This site on a topology modulation protein from Bacillota poses a mixed chemical problem. Aromatic side chains lie among acidic ones and stretches of exposed loop backbone, so a binder has to cover the rings while leaving the polar groups beside them with partners or access to water.

The target sequence is: MKIAIIGYSGSGKSTLAKQLSTYYKIPVLFLDKVKFLPNWVYRGLDESRLMVQDFMKNDSWVIDGNYRDFLQRQRLEEATKIIFLDFPRYSCLYRAFKRYRKYKNKTREDMANGCVEKMDFEFINWILREGRTKEIKNHYDEIKKEFADKIVILRNQKEIDLFVLNIVNS

The starting design, a minibinder of 63 residues, is: QAPRFLSPAELRAFRRVRSKRDYRAWIKAVVRRVGAEGASASHLQQVKRDLRAYARRNGLNFD

All structures and outcomes here come from computation, and none has been measured by experiment. Each candidate is built on the running best, initially the starting design, and compared with it.

## Arg49Ala

Arg49, in the binder's third helix, only grazes target Trp40. Honestly, the Arg49Ala mutant looks like a wash in the prediction, and it is not kept. Alanine makes no lasting contact, while binder Lys48 gains a salt bridge to target Glu122. The arginine probably contributes little to the interface.

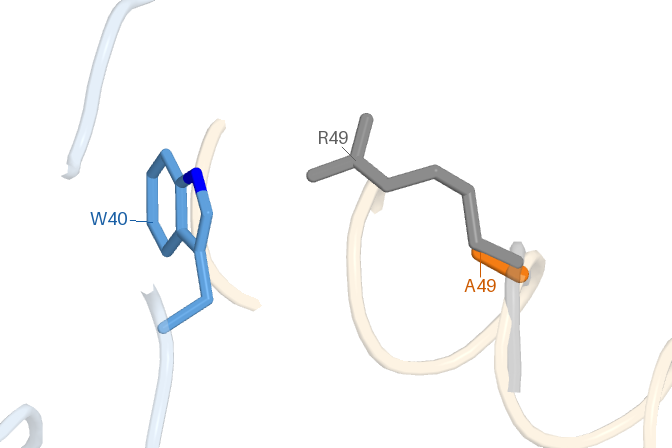
Arg49Ala is shown beside target Trp40, with the old side chain gray, the new one orange and target residues blue. The close-ups each come from a single predicted structure, whose polar contacts are dashed; the description keeps to bonds found in a majority of the models.

## Gln46Met

Gln46, a turn earlier in that helix, rests against target Phe36 and Trp40. In this model, Gln46Met appears to leave binding no better or worse, so glutamine stays. Methionine keeps both contacts and adds packing and a backbone hydrogen bond with target Tyr42, while binder Ser40 gains a hydrogen bond to target Tyr67. The extra contacts bring no evident benefit, and either neutral, flexible side chain seems to suit these rings.

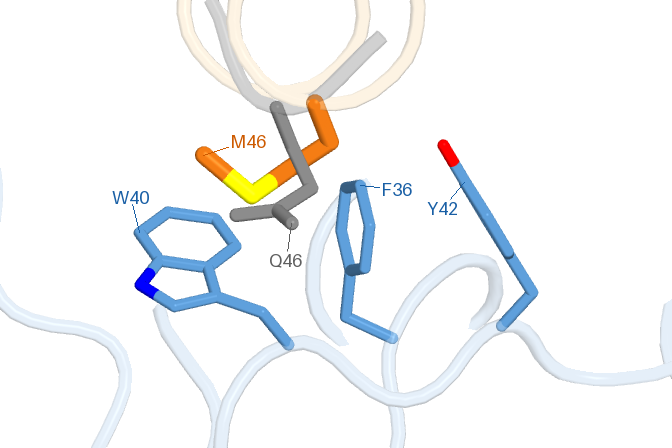
Gln46Met is shown with target Phe36, Trp40 and Tyr42.

## Gln46Arg

This swap puts a positive charge where Gln46 meets target Phe36 and Trp40. The predicted result is a binder likely looser than the running best. The candidate cannot be placed reliably on the target, so its contacts are unknown. Since methionine is tolerated, I suspect arginine's extra length or the cost of burying its charge.

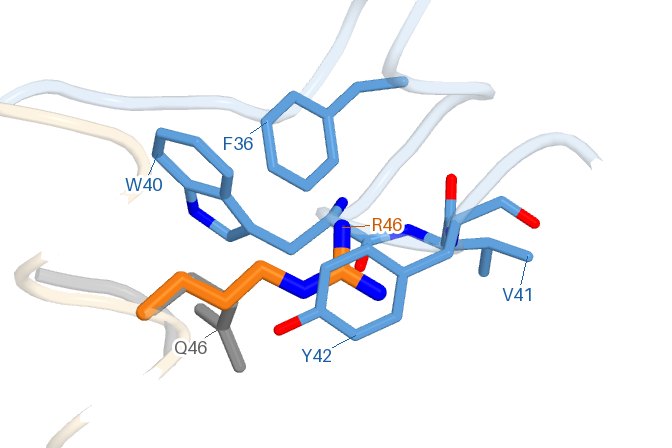
Gln46Arg is laid onto the earlier design's pose, beside target Phe36, Trp40, Val41 and Tyr42.

## Gly38Ile

Gly38, in the loop between the binder's second and third helices, forms a backbone-to-backbone hydrogen bond with target Tyr67. The Gly38Ile mutant looks like a large step backward in the calculation. No trustworthy binding geometry emerges. Glycine fits tight spaces and allows unusual backbone angles, and a bulky, branched isoleucine plausibly crowds or distorts the turn.

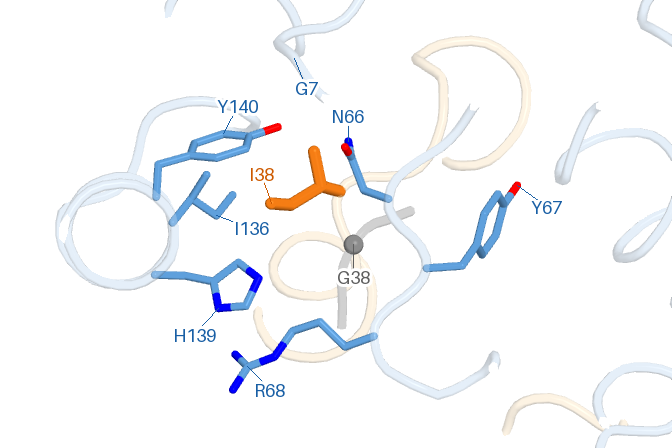
Gly38Ile is shown among target residues including Asn66, Tyr67, Arg68 and Ile136.

## Arg4Glu

Arg4 lies in the binder's N-terminal loop and has no stable partner on the target. In this model, Arg4Glu appears to improve binding, and the candidate becomes the running best. Glutamate brushes target Tyr42 and Arg43, and binder Ala36 now touches target Glu135. Reversing the charge near target Arg43 may replace repulsion with attraction, though such light contact makes that tentative.

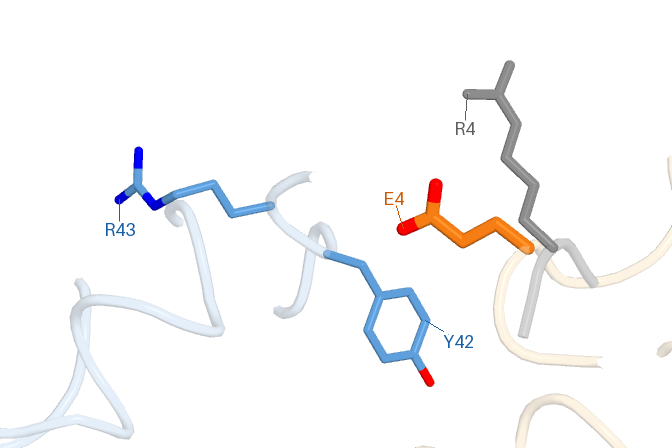
Arg4Glu is shown with target Tyr42 and Arg43.

## Glu37His

Glu37 ends the binder's second helix, pairing its backbone with that of target Arg68 and holding its negative charge near target Asp69. Glu37His is predicted to bind about on par with the running best and is not kept. Histidine preserves the backbone bond, lies against Asp69 and hydrogen bonds to it. That looks like friendlier chemistry, and the contacts do not explain why it earns nothing.

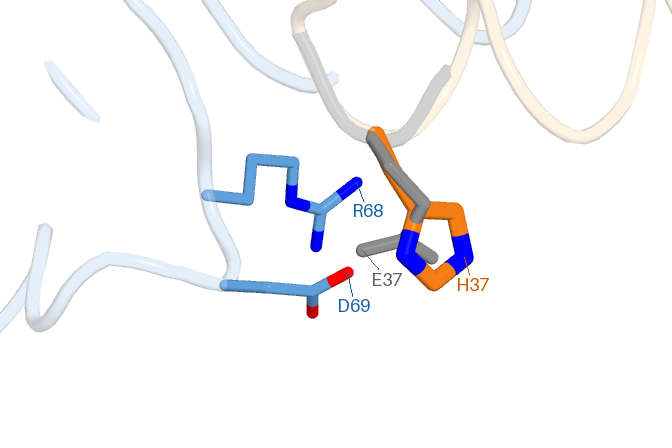
Glu37His is shown with target Arg68 and Asp69.

## Leu44Lys

Leu44, in the binder's third helix, lies against target Trp126. Frankly, the Leu44Lys mutant looks like a major setback for predicted binding. Lysine still touches the ring and adds a salt bridge to target Glu130 and a hydrogen bond to the backbone of target Glu122. However, binder Val31 and Ala36 lose their packing against target Glu130 and Glu135, respectively. The new polar bonds probably cannot repay the cost of putting a charge in a hydrophobic contact.

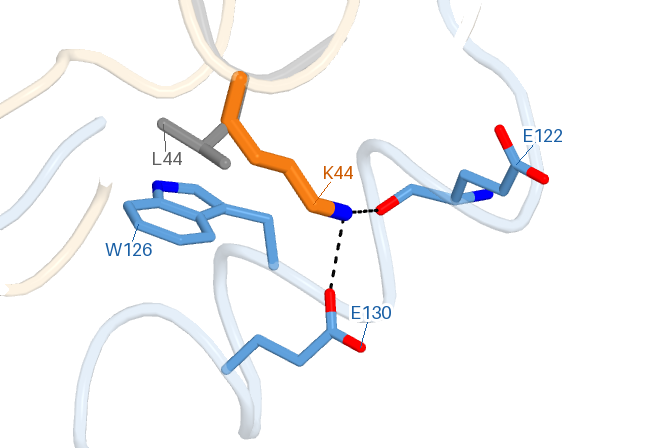
Leu44Lys is shown with target Glu122, Trp126 and Glu130.

## Ser42Val/Gln45Tyr

Both swaps fall in the binder's third helix. Ser42 touches target Trp40, while Gln45 lies against target Lys118 and Phe123 and hydrogen bonds to target Asp120 and the Lys118 backbone. As modelled, Ser42Val/Gln45Tyr appears to leave the binder worse at binding. Valine keeps the Trp40 contact, but tyrosine loses both hydrogen bonds and only skims its neighbors. Binder Ala36 also leaves target Glu135, and binder His43 loses its hydrogen bond to target Tyr67. The lost bonds may explain the result, but neither swap is tested alone.

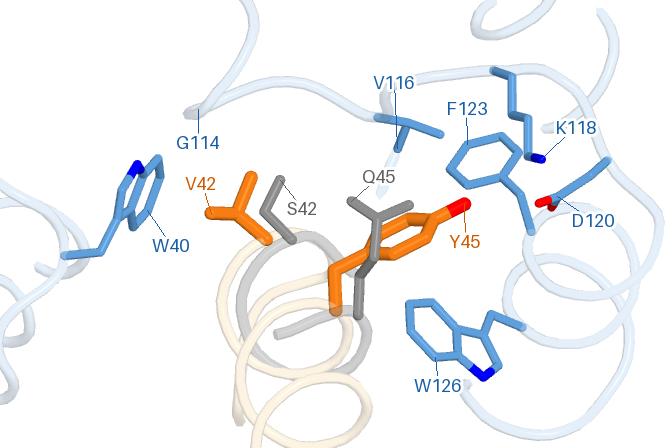
Ser42Val/Gln45Tyr is shown with target residues including Trp40, Lys118, Asp120 and Phe123.

## Glu37Phe

Here a nonpolar ring replaces Glu37, which bonds to the backbone of target Arg68 and sits near target Asp69. The prediction is looser binding than the running best. Phenylalanine retains the backbone bond and leans on Arg68, but offers Asp69 no hydrogen bond. Removing the charge is apparently insufficient, perhaps because a large hydrophobe suits this polar spot poorly.

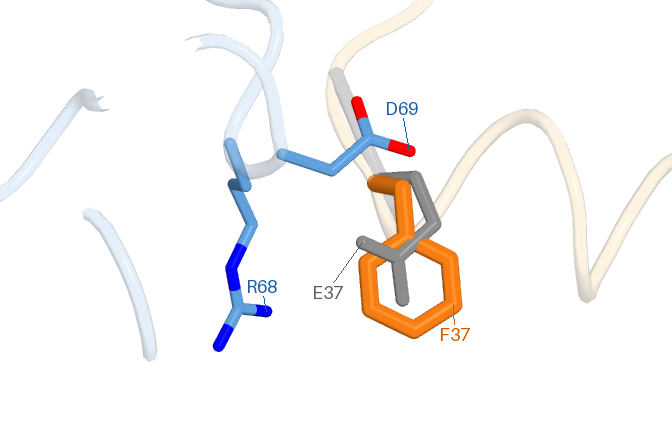
Glu37Phe is shown with target Arg68 and Asp69.

## Glu37Asp

This swap shortens Glu37 by one carbon, keeping an acid beside target Arg68 and Asp69. The Glu37Asp mutant looks like a step backward in the model. Both the backbone bond and the nearby like charge remain, so the contacts do not distinguish the two acids. Possibly the shorter chain has less freedom to turn away from Asp69.

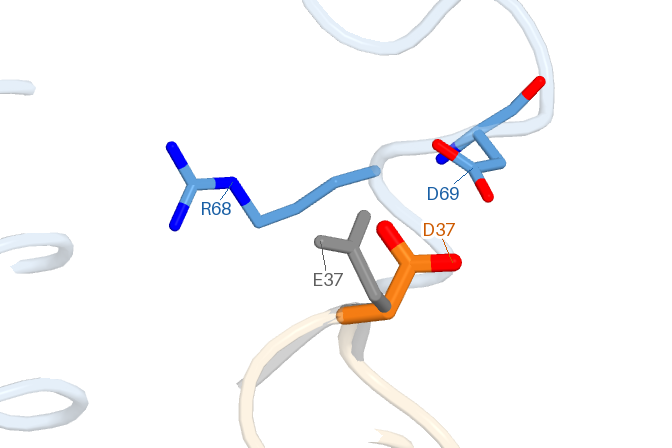
Glu37Asp is shown with target Arg68 and Asp69.

## Gln45Arg

Binder Gln45 hydrogen bonds to target Asp120 and the backbone of target Lys118, and also touches target Phe123. In the calculation, Gln45Arg appears to make little difference to binding, so glutamine stays. Arginine keeps the Lys118 contacts and forms a salt bridge with Asp120, and binder Gln46 reaches target Tyr42. Those gains may be offset by losses: the Phe123 contact, binder Ala36's packing against target Glu135, and binder His43's hydrogen bond to target Tyr67.

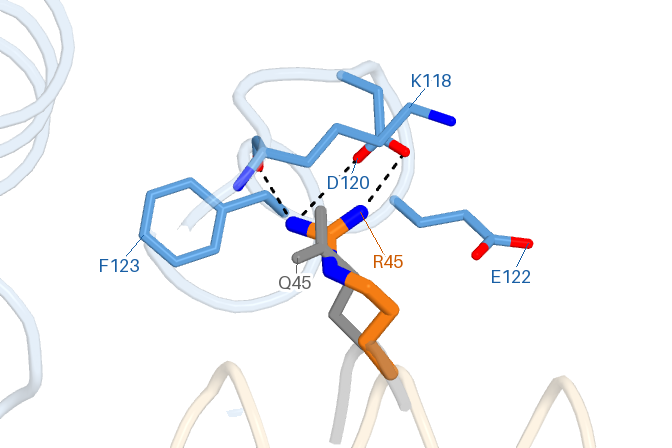
Gln45Arg is shown with target Lys118, Asp120, Glu122 and Phe123.

## Ser42Ala

Ser42Ala removes the hydroxyl from a binder residue that sits against target Trp40. Predicted binding is about level with the running best, and serine is retained. Alanine touches both Trp40 and target Met111, suggesting that a small side chain can serve here without the hydroxyl.

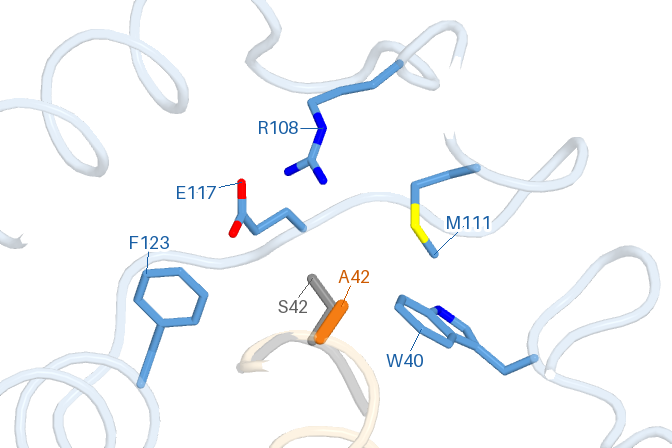
Ser42Ala is shown with target residues including Trp40, Met111 and Glu117.

## Glu37Asn/Arg52Lys

One swap replaces the acid near target Asp69 with a neutral amide. The other changes Arg52, in the binder's third helix, which lies against target Glu122 and forms a salt bridge with it. The Glu37Asn/Arg52Lys mutant looks like an improvement in the prediction, and both swaps join Arg4Glu in the running best.

Asparagine keeps the backbone bond to target Arg68, nestles against Asp69, and hydrogen bonds to both its side chain and its backbone. Lysine retains the salt bridge but loses the packing. Trading repulsion for hydrogen bonds is an appealing explanation, but histidine makes part of that trade without benefit, and neither swap can be credited separately.

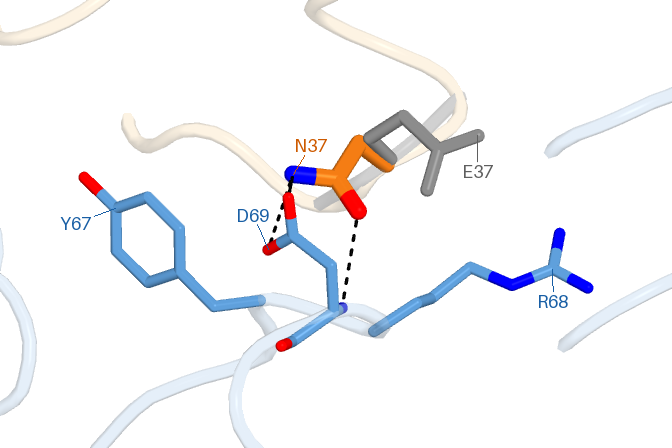
Glu37Asn is shown with target Tyr67, Arg68 and Asp69.

## Gln45Ser

This swap shortens Gln45, which spans target Lys118, Asp120 and Phe123. In this model, Gln45Ser appears to weaken binding. Serine still hydrogen bonds to Asp120 and touches Phe123, but loses Lys118 altogether. Reaching that backbone probably matters, since glutamine and arginine both bond to it and fare alike.

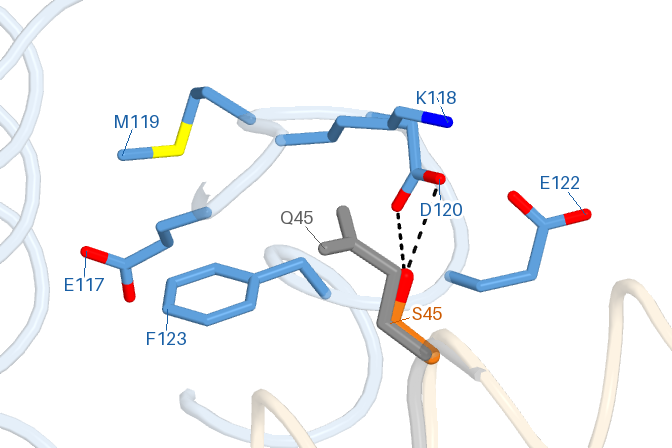
Gln45Ser is shown with target residues including Lys118, Asp120 and Phe123.

## Lys48Phe

Lys48, in the binder's third helix, forms salt bridges with target Glu122 and Glu130, and also lies along Glu122 and hydrogen bonds to its backbone. Lys48Phe is computed to bind about as well as the running best, so lysine stays. Phenylalanine keeps only the packing, and binder Glu4 loses contact with target Tyr42. Binder Arg32 picks up a salt bridge to Glu130, which may compensate.

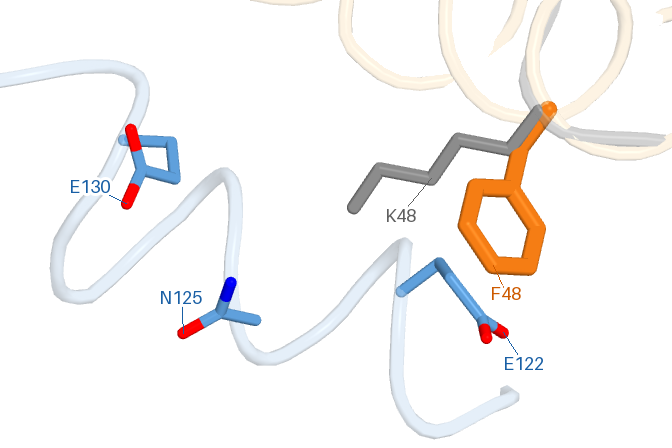
Lys48Phe is shown with target Glu122, Asn125 and Glu130.

## Leu44Ile

Leu44Ile moves the branch point of the binder side chain that covers target Trp126. The prediction is a binder likely tighter than the running best, and the swap is kept. Isoleucine touches the same ring, so the contacts alone do not explain the gain. Its shape may simply fit the indole more closely.

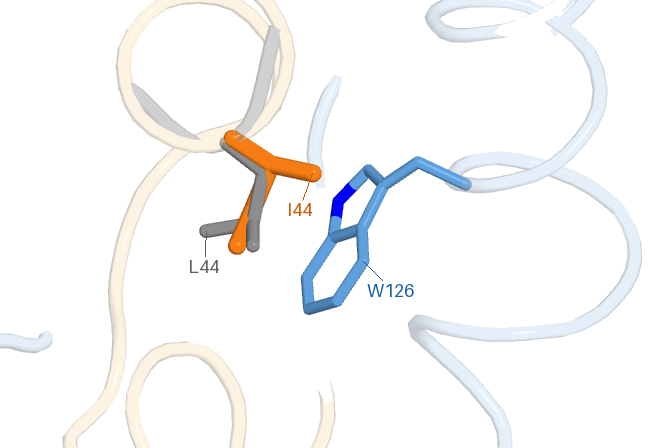
Leu44Ile is shown with target Trp126.

## What this target wants

The best design overall carries Arg4Glu/Glu37Asn/Leu44Ile/Arg52Lys. It has a confidently modelled interface and is predicted to bind far better than the start.

Its sequence is: QAPEFLSPAELRAFRRVRSKRDYRAWIKAVVRRVGANGASASHIQQVKRDLKAYARRNGLNFD

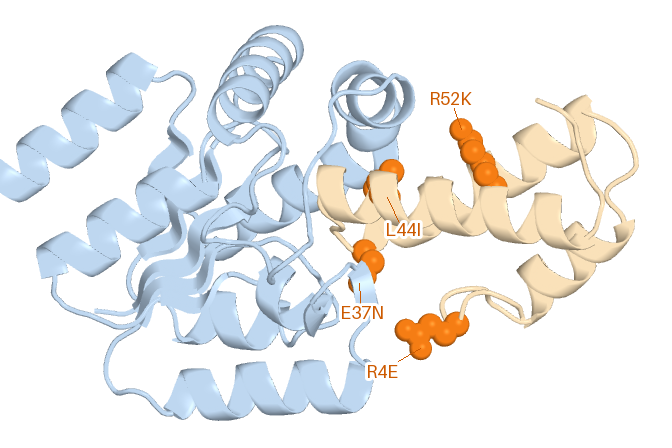
The whole final complex is shown with the target pale blue, the binder pale orange and the side chains that differ from the start as orange spheres.

The modelled interface rests mainly on the binder's third helix and the turn before it. Binder Asn37 and Gly38 pair with the backbone of target Arg68 and Tyr67. Binder Ala41 and Ile44 cover target Trp126, while binder Ser42, His43 and Gln46 meet the rings of target Phe36, Trp40 and Tyr67. Around them, binder Arg32, Lys48 and Lys52 form salt bridges with target glutamates.

On the binder, the predictions favor glycine at 38, an aliphatic residue at 44, preferably isoleucine, and a long hydrogen bond donor at 45. They also favor glutamate over arginine at 4, and asparagine at 37 together with lysine at 52. They tolerate alanine at 42 or 49, methionine at 46 and phenylalanine at 48. They disfavor bulk at 38, positive charge at 44 or 46, aspartate or phenylalanine at 37, serine at 45, and the Ser42Val/Gln45Tyr pair. Fit to the local shape and chemistry appears to count for more than simply adding contacts.